# Designing a minibinder for a cyclic nucleotide-binding domain-containing protein

Target sequence: MTKSKINLKSKLESIKDYWSPKVIAELNDYQFKLAKIKDEFIWHEHNDTDEAFIVIEGNIEIELEDSTVELSEGEMFIVPKGAKHKPTARGEAHIMLIEPRDVKNTGDIENELTAKNDIWI

Starting binder sequence: SLLRRVRRLLQRVREAKENGEDFEEIRRQFGVANERFVERKREARASGASPEELAELKEMEELLQEAMQLMQMSG

Co-folded model of the target and the binder:
């Protein structure tokens, strides 16, 4: 792991695809990921983990079953585990996601697969 | 059809997970499927979907949700 500072906007400039979070750092069991998003994503939930959304640039909405959370640049929201949600960007948005590595749902083989599927930038 | 492509996508996720293969290409294909699904939902909303179309959309959403879970995608 590198011990140099991380410039979020520089890292975001290297991201060319949408809805494909890239890992930029780990802190204990937590990963910090950056993503570019546009349009809506599907309704989904994360059964075992909370997930933080932080808006770096742009605007998003996070629809929940009983409410909608609007986030602008510099704002964040934590989706609790088990909460069904649908994120949507107005145009293009750049976000950070913070969540633990998913090690509780897997044995040694799945832990290795999870690490292989992390895309570091 | 989009539904058939989504079914094949999920099957590919299951096979890759069982074989210990990475999901990089499949995640890219998931993104394309999501875009097409969103377009299909918009069209159904605009034209007034039949019960069959609504059932098909629901199935596609459930299959995409399962694929996302198996790949442990963030979002």
């Amino acid at each position: 792991m590198t011990k140099s500072k991380i410039n979020l906007k520089s890292k975001l400039e290297s991201i060319k695809d949408y809805w494909s979070p890239k890992v930029i750092a780990e802190l204990n069991d937590y990963q910090f990921k950056l993503a570019k998003i546009k349009d809506e994503f599907i309704w989904h939930e994360h059964n075992d983990t909370d997930e933080a959304f932080i808006v770096i640039e742009g605007n998003i909405e996070i629809e929940l079953e009983d409410s909608t959370v609007e986030l602008s640049e510099g704002e964040m929201f934590i989706v609790p585990k088990g909460a069904k949600h649908k994120p949507t960007a107005r145009g293009e948005a750049h976000i950070m996601l913070i969540e633990p590595r998913d090690v509780k749902n897997t044995g040694d083989i799945e832990n290795e697969l999870t690490a292989k599927n992390d895309i570091w930038i | 059809s989009l539904l058939r492509r989504v079914r094949r996508l999920l099957q590919r996720v299951r096979e890759a997970k069982e074989n210990g293969e990475d999901f990089e290409e499949i995640r890219r294909q998931f993104g394309v499927a999501n875009e097409r699904f969103v377009e299909r939902k918009r069209e159904a909303r605009a034209s007034g979907a039949s019960p069959e179309e609504l059932a098909e959309l629901k199935e596609m959403e459930e299959l995409l949700q399962e694929a996302m879970q198996l790949m442990q995608m963030s979002g």

The target is a cyclic nucleotide-binding domain-containing protein, or possibly one domain of it, and the binder is 75 residues long. The site centres on a target loop running from Asp39 to Glu45. Binder helices 2 and 3 lie against the target's hydrophobic Phe41 and Ile42, while binder Lys41 and Arg42 form salt bridges with target Glu40 and Asp39. The binder's C-terminal tail reaches target Lys33, His44, Glu51, His85 and Glu99. At the edge of the site, the loop leading into binder helix 2 meets a helical stretch of the target that carries Lys116 and Asn117.

All structures and binding outcomes here come from computation, and none has been measured. Each mutant is made from the running best and compared with it, beginning with the starting design. Mutations always refer to binder residues.

## The edge of the site and the binder's tail

Is p.Asp22Glu/p.Glu35Phe a better binder, a worse binder, or equivalent?

It is predicted to be a far worse binder. In the starting design, binder Asp22 sits in the loop before helix 2 and only grazes target Leu113 and Asn117, while Glu35 on helix 2 brushes target Lys38. The mutations lengthen one acidic side chain and replace the other with an aromatic ring. The mutant cannot be placed reliably on the target, and such faint original contacts do not explain why. Neither mutation is kept.

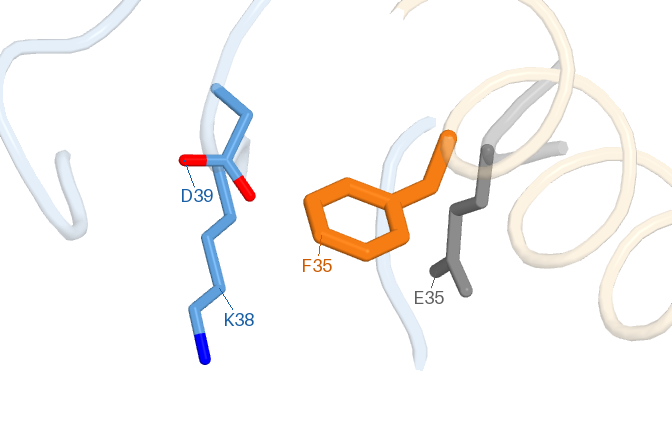
Binder p.Glu35Phe is shown near target Lys38 and Asp39, with the old side chain in gray, the new one in orange and the target's residues in blue. Throughout, dashed lines are the polar contacts of just the one model drawn; the description keeps to bonds found in a majority of the models.

Briefly, how does p.Glu61Tyr/p.Gly75Phe affect binding?

It has no appreciable predicted effect. On helix 3, Glu61 hardly reaches target Trp43, whereas Tyr61 rests against target Ile42 and Trp43 and hydrogen-bonds to the latter's backbone. At the binder's tip, Phe75 retains glycine's backbone hydrogen bonds to target His44, Glu51 and His85. Its ring enters a hydrophobic pocket lined by target Trp19, Pro21, Ala35, Ile37, Phe41, Ile95 and Leu97. These contacts look favorable and leave the lack of gain unexplained. The starting design remains the running best.

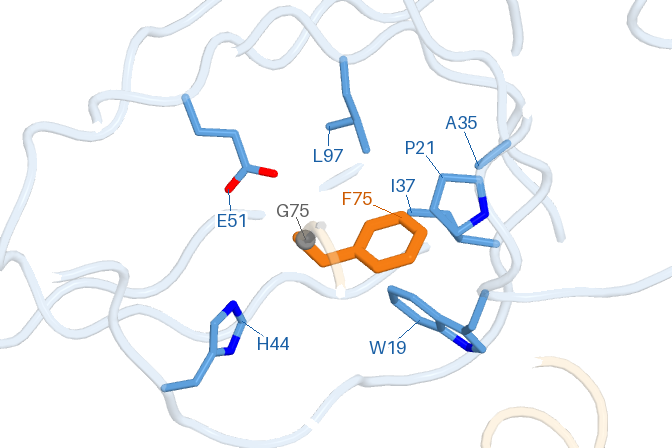
Binder p.Gly75Phe is shown among target Trp19, Pro21, Ala35, Ile37, His44, Glu51 and Leu97.

What does p.Ser74Val do to the binder's affinity for the target?

It lowers the predicted affinity. Ser74, in the binder's tail, lies against target Pro21 and hydrogen-bonds to target Lys33 and Glu99. Valine has no hydroxyl to offer those charged partners, and its branched side chain needs more room. Either could account for the loss, though the mutant yields no dependable bound structure to check. Serine stays.

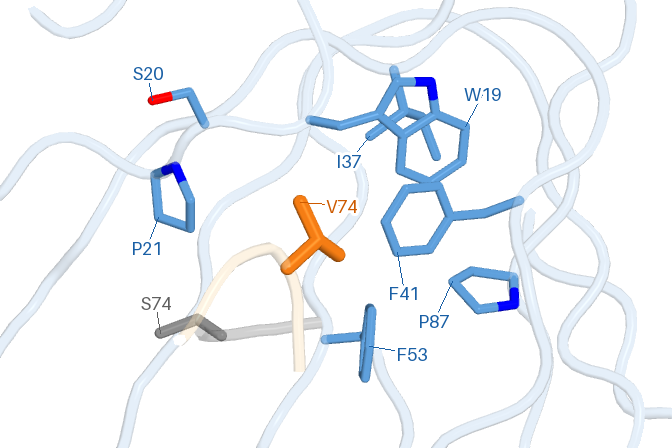
Binder p.Ser74Val is shown with target Trp19, Ser20, Pro21, Ile37, Phe41, Phe53 and Pro87.

Does p.Gly20Ile/p.Arg27Leu give a better binder, a worse one, or an equivalent one?

The prediction is a much worse binder, with no settled position on the target. Before the change, the backbone of binder Gly20 hydrogen-bonds to target Lys116, and Arg27 on helix 2 hydrogen-bonds to the backbone of target Asn117. Isoleucine may restrict a loop shape that glycine allows, and leucine's side chain cannot donate a hydrogen bond. Their separate effects are unknown, and both are discarded.

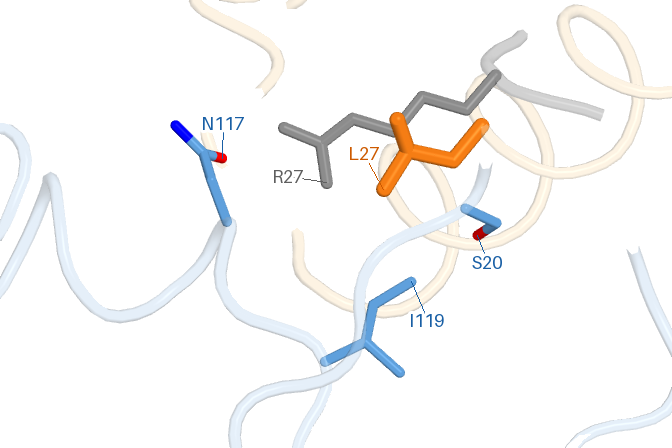
Binder p.Arg27Leu is shown with target Ser20, Asn117 and Ile119.

## Helix 3 and the binder's loops

In short, what does p.Leu64Tyr mean for binding?

It severely impairs predicted binding. Leu64 on helix 3 sits against target Ile42, a pairing of aliphatic side chains. With tyrosine, the arrangement of the complex becomes uncertain. A plausible inference is that a larger, rigid ring with a polar tip fits poorly where the helix meets the target loop. Leucine is retained.

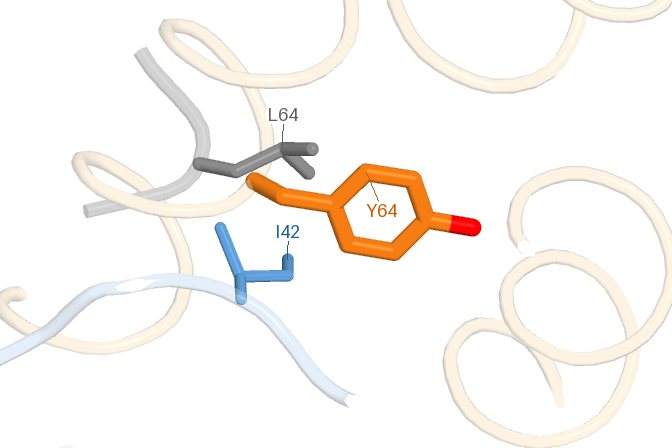
Binder p.Leu64Tyr is shown beside target Ile42.

What does p.Asp22Ser/p.Gly75Phe do to affinity?

It raises the computed affinity. Where binder Asp22 only skims the target, Ser22 touches target Lys116 and hydrogen-bonds to target Asn117. Binder Phe75 again occupies the hydrophobic pocket with its backbone hydrogen bonds intact, although neighboring Ser74 loses contact with target Pro21.

Burying an aromatic ring is an attractive explanation, but the same ring brings no net gain alongside p.Glu61Tyr, so the credit belongs to the pair. Both mutations pass into the new running best.

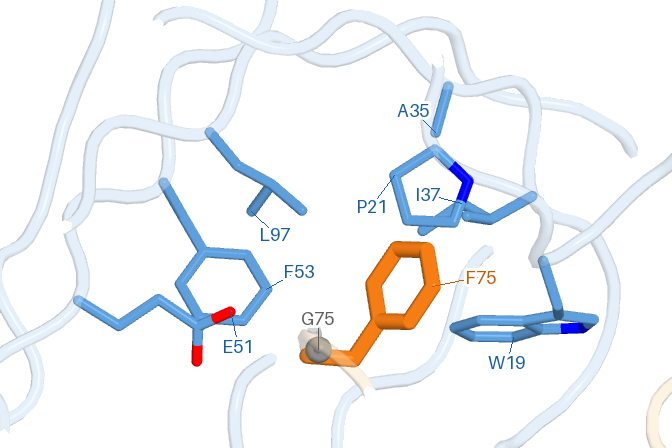
Binder p.Gly75Phe is shown with target Trp19, Pro21, Ala35, Ile37, Glu51, Phe53 and Leu97.

Is the binder better, worse, or equivalent with p.Leu64Val/p.Gln65Phe?

It is expected to bind far more weakly. Leu64 and Gln65 on helix 3 both contact target Ile42, and Gln65 also hydrogen-bonds to the backbone of target Trp43. Valine has a shorter reach than leucine, while phenylalanine replaces the glutamine amide with a bulky ring that cannot make that bond. No trustworthy complex emerges, and either mutation could be responsible. The running best is unchanged.

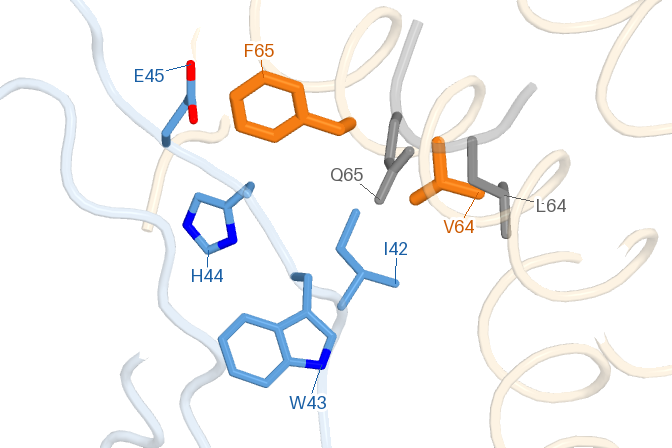
Binder p.Leu64Val/p.Gln65Phe is shown with target Ile42, Trp43, His44 and Glu45.

Briefly, how does p.Ser22Ala affect binding?

Predicted binding is about the same. Alanine in this binder loop gives up the hydrogen bond to target Asn117 and makes only glancing contact with target Leu113, Lys116 and Asn117. Elsewhere, binder Arg27 settles against target Asn117, and binder Gln65 stops packing against target Ile42. The serine hydrogen bond therefore seems dispensable, suggesting that the earlier gain owes more to removing aspartate, adding Phe75, or both. The running best keeps Ser22.

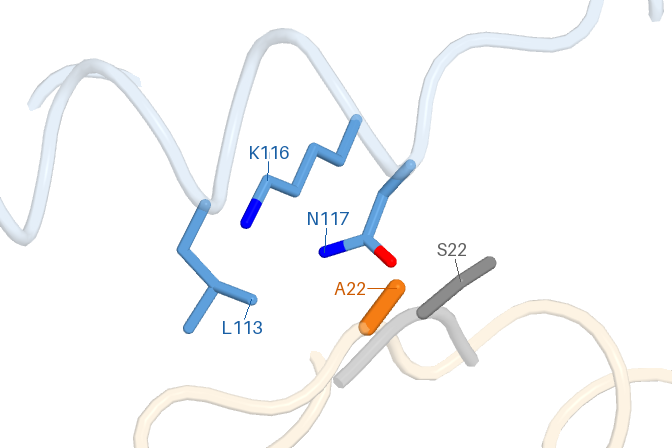
Binder p.Ser22Ala is shown with target Leu113, Lys116 and Asn117.

## Helix 2 and the C-terminus

What happens to affinity with p.Phe30Leu/p.Asn34Ser?

The modelled affinity falls sharply. Phe30 and Asn34 lie a turn apart on helix 2 and both press against target Phe41, with Asn34 also hydrogen-bonding to the backbone of target Glu40. Both replacements are smaller and may leave the target's aromatic ring poorly covered. This remains an inference, since the mutant has no well-defined binding mode. Neither mutation is carried forward.

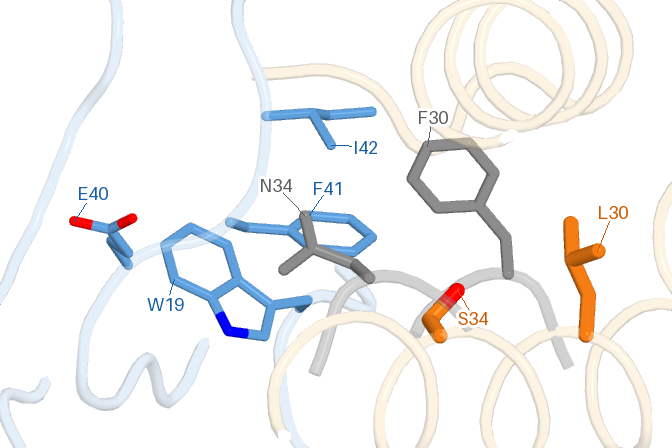
Binder p.Phe30Leu/p.Asn34Ser is shown with target Trp19, Glu40, Phe41 and Ile42.

Is p.Lys41Glu/p.Phe75Asn a better binder, a worse binder, or equivalent?

It is a far worse binder by prediction, and its placement on the target is unreliable. Binder Lys41 on helix 2 forms a salt bridge with target Glu40 but also lies near the positive target Lys86. Glutamate could ease that repulsion, yet would turn the salt bridge into a meeting of negative charges. At the binder's tip, asparagine substitutes a small polar amide for the ring in the hydrophobic pocket. Both changes are plausibly costly, and both are dropped.

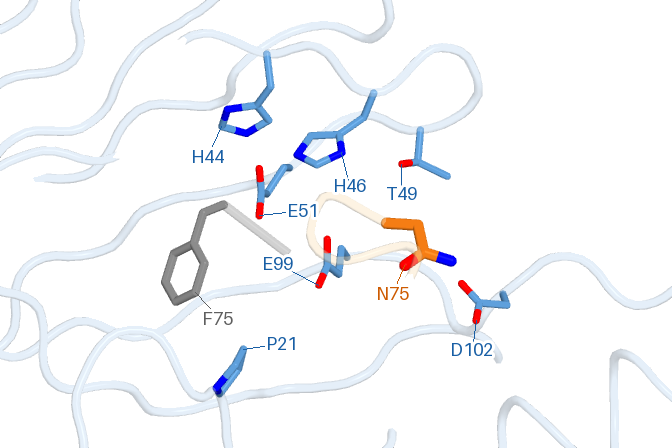
Binder p.Phe75Asn, laid onto the earlier design's pose, is shown with target Pro21, His44, His46, Thr49, Glu51, Glu99 and Asp102.

In brief, what is the effect of p.Arg42Lys on binding?

There is essentially none in the prediction. Arg42 on binder helix 2 forms a salt bridge with target Asp39, and lysine does the same. A positive charge on a long, flexible side chain appears sufficient here, whichever group carries it. Arginine stays in the running best.

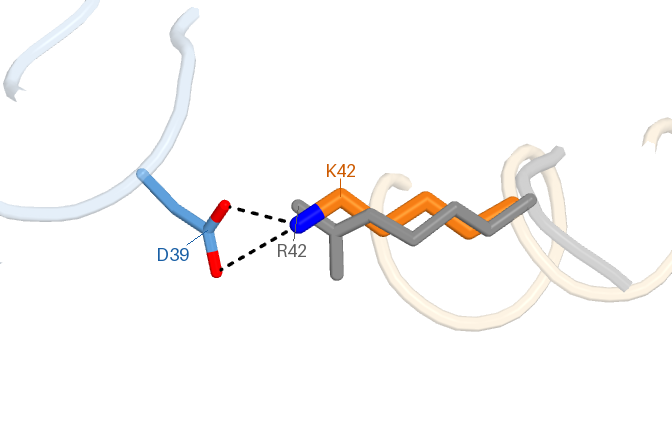
Binder p.Arg42Lys is shown beside target Asp39.

What does p.Glu24Asn/p.Gly31Val do to the binder's affinity?

It raises the predicted affinity greatly. Near the start of helix 2, Glu24 contacts target Ile119, and Asn24 extends that contact to target Asn117. Farther along, Gly31 has no consistent partner, whereas Val31 rests against target Trp19. Binder Arg27 also gains packing against target Asn117, and binder Asn34 adds a hydrogen bond to the backbone of target Ile42, although binder Gln65 no longer packs against that residue.

Valine probably covers exposed aromatic surface, and a neutral amide may suit the edge of the site better than an acid. Their contributions cannot be separated, and the double mutant becomes the running best.

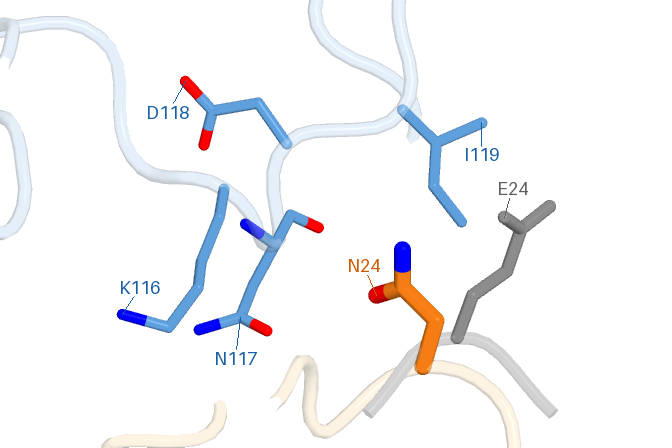
Binder p.Glu24Asn is shown with target Lys116, Asn117, Asp118 and Ile119.

## Around target Phe41

Does p.Met68Glu make the binder better, worse, or equivalent?

It is computed to be a much worse binder. Met68 on helix 3 lays its flexible, nonpolar side chain across target Phe41, Ile42 and His44. Glutamate is similar in length, but burying its charge on this largely hydrophobic surface would probably mean shedding water with little in return. No convincing bound arrangement is found, and methionine stays.

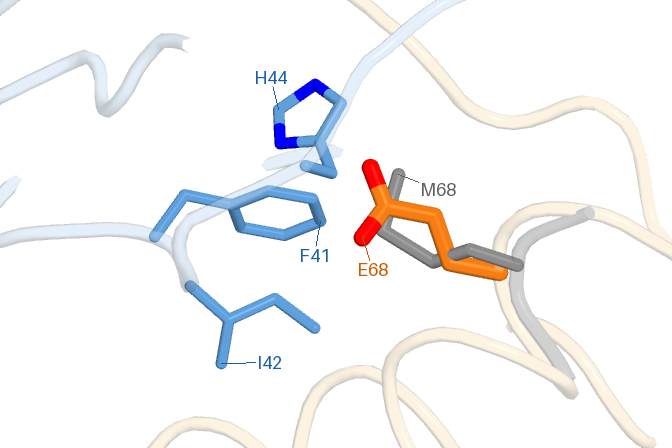
Binder p.Met68Glu, laid onto the earlier design's pose, is shown with target Phe41, Ile42 and His44.

Briefly, how does p.Phe75Lys affect binding?

It strongly impairs modelled binding. The binder's terminal Phe75 is surrounded by nonpolar target side chains, including Trp19, Ile37, Phe41 and Leu97. Lysine removes the ring and brings a positive charge, and the binder's position on the target becomes uncertain. This single mutation shows that the terminal side chain matters to the prediction, probably because the pocket accommodates a ring far more readily than a charge. Phe75 is retained.

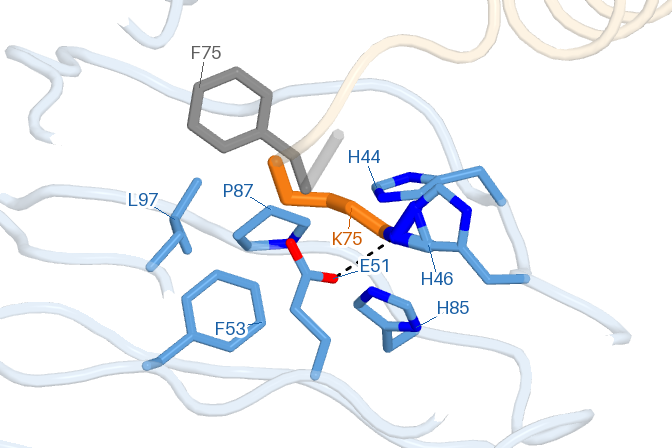
Binder p.Phe75Lys is shown with target His44, His46, Glu51, Phe53, His85, Pro87 and Leu97.

What does p.Asn34Val do to affinity for the target?

It raises the expected affinity. Asn34 on helix 2 touches target Phe41 and hydrogen-bonds to the backbone of target Glu40 and Ile42. Valine gives up those bonds and fits against both Phe41 and Ile42, while binder Leu64 loses its own contact with target Ile42.

Nonpolar packing seems to be worth more here than hydrogen bonds, which an amide can also make with water. That reading fits the poor result with small, polar Ser34, although p.Phe30Leu accompanies it in that mutant. Val34 joins the running best.

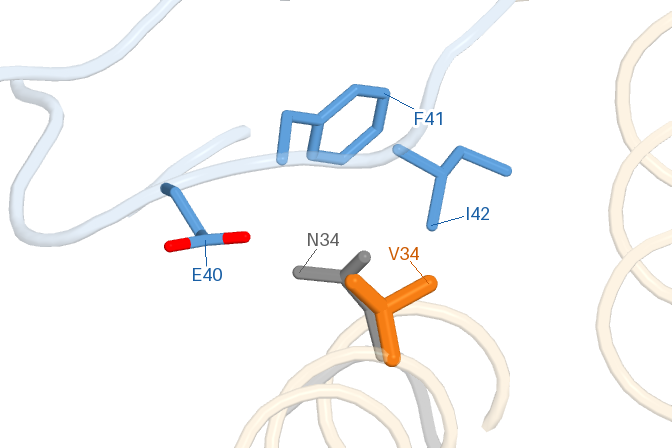
Binder p.Asn34Val is shown with target Glu40, Phe41 and Ile42.

Is p.Phe30Pro/p.Phe75Ile better, worse, or equivalent as a binder?

It is predicted to be far worse. On helix 2, Pro30 loses phenylalanine's contact with target Phe41 and finds no steady substitute. Proline may also distort the helix. Binder Ile75 still touches target Trp19, Pro21, Phe41 and Leu97, but exchanges Ala35, Ile37 and Ile95 for His44 and Phe53. Its backbone now bonds to target His44 and His46, leaving Glu51 and His85.

The whole binder shifts, so that its Asn24 no longer packs against target Asn117 and Ile119 and its Arg27 loses the hydrogen bond to Asn117. The loss cannot be assigned to either mutation alone, and neither is kept.

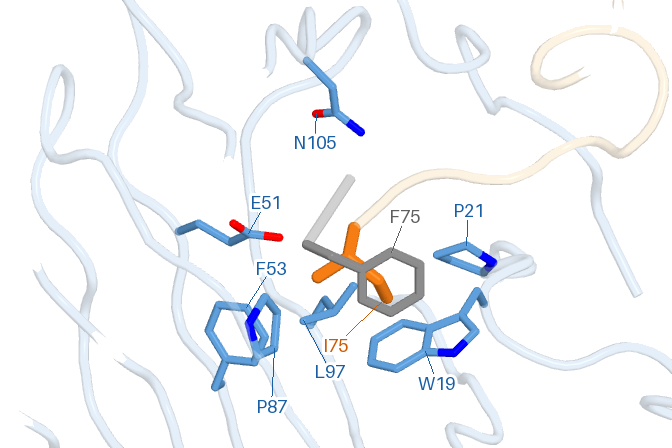
Binder p.Phe75Ile is shown with target Trp19, Pro21, Glu51, Phe53, Pro87, Leu97 and Asn105.

In short, what does p.Glu35Phe/p.Met68His mean for binding?

It makes no meaningful difference to predicted binding. Glu35 on helix 2 has no lasting target contact in the running best, whereas Phe35 reaches target Tyr18, Trp19, Lys38 and Asp39. On helix 3, His68 keeps methionine's contacts with target Phe41 and His44 but loses Ile42, and binder Gln69 loses its hydrogen bond to the backbone of target Glu45.

Gains and losses may cancel, or both may be small. Phe35 is at least tolerated in this setting, unlike its pairing with p.Asp22Glu in the starting design. The running best is unchanged.

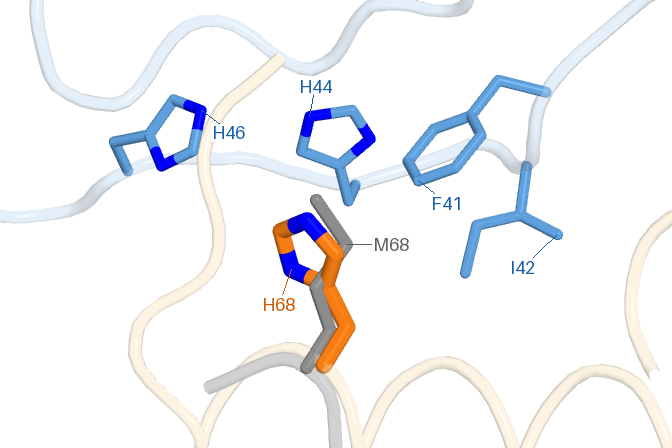
Binder p.Met68His is shown with target Phe41, Ile42, His44 and His46.

## The whole interface

The best design overall carries p.Asp22Ser/p.Glu24Asn/p.Gly31Val/p.Asn34Val/p.Gly75Phe. It is predicted to bind far better than the starting design, and its interface is modelled with confidence.

Final binder sequence: SLLRRVRRLLQRVREAKENGESFNEIRRQFVVAVERFVERKREARASGASPEELAELKEMEELLQEAMQLMQMSF

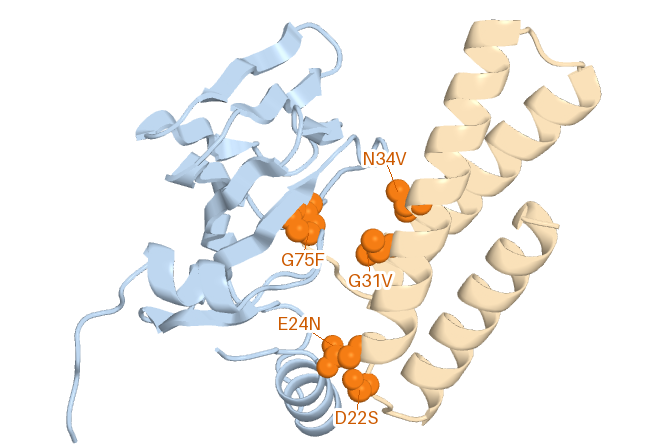
The whole final complex is shown with the target in pale blue, the binder in pale orange and the side chains that differ from the start as orange spheres.

The predictions favor a hydrophobic binder face over target Trp19, Phe41 and Ile42, supplied by Phe30, Val31, Val34, Phe37 and Met68. Single mutations support valine over asparagine at binder position 34 and methionine over glutamate at 68. In the tail, they favor a hydroxyl at 74 for target Lys33 and Glu99, followed by phenylalanine at 75, whose ring fills the pocket while its backbone bonds to target His44, Glu51 and His85.

Around this core, the favored design keeps polar contacts. Binder Arg27, Gln65 and Gln69 hydrogen-bond to the target's backbone, and positive side chains at binder positions 41 and 42 face target Glu40 and Asp39, with either arginine or lysine serving at 42. Near target Asn117, the better-ranked designs carry neutral residues: serine or alanine at 22 and asparagine at 24.

The predictions argue against glutamate at binder position 68, lysine at 75, valine at 74 and tyrosine at 64. Paired mutations also suggest caution in replacing binder Gly20, Arg27, Phe30, Lys41 or Gln65. Extra contacts do not always improve predicted binding, so the safer guide is to match each side chain's size and polarity to the target surface it faces.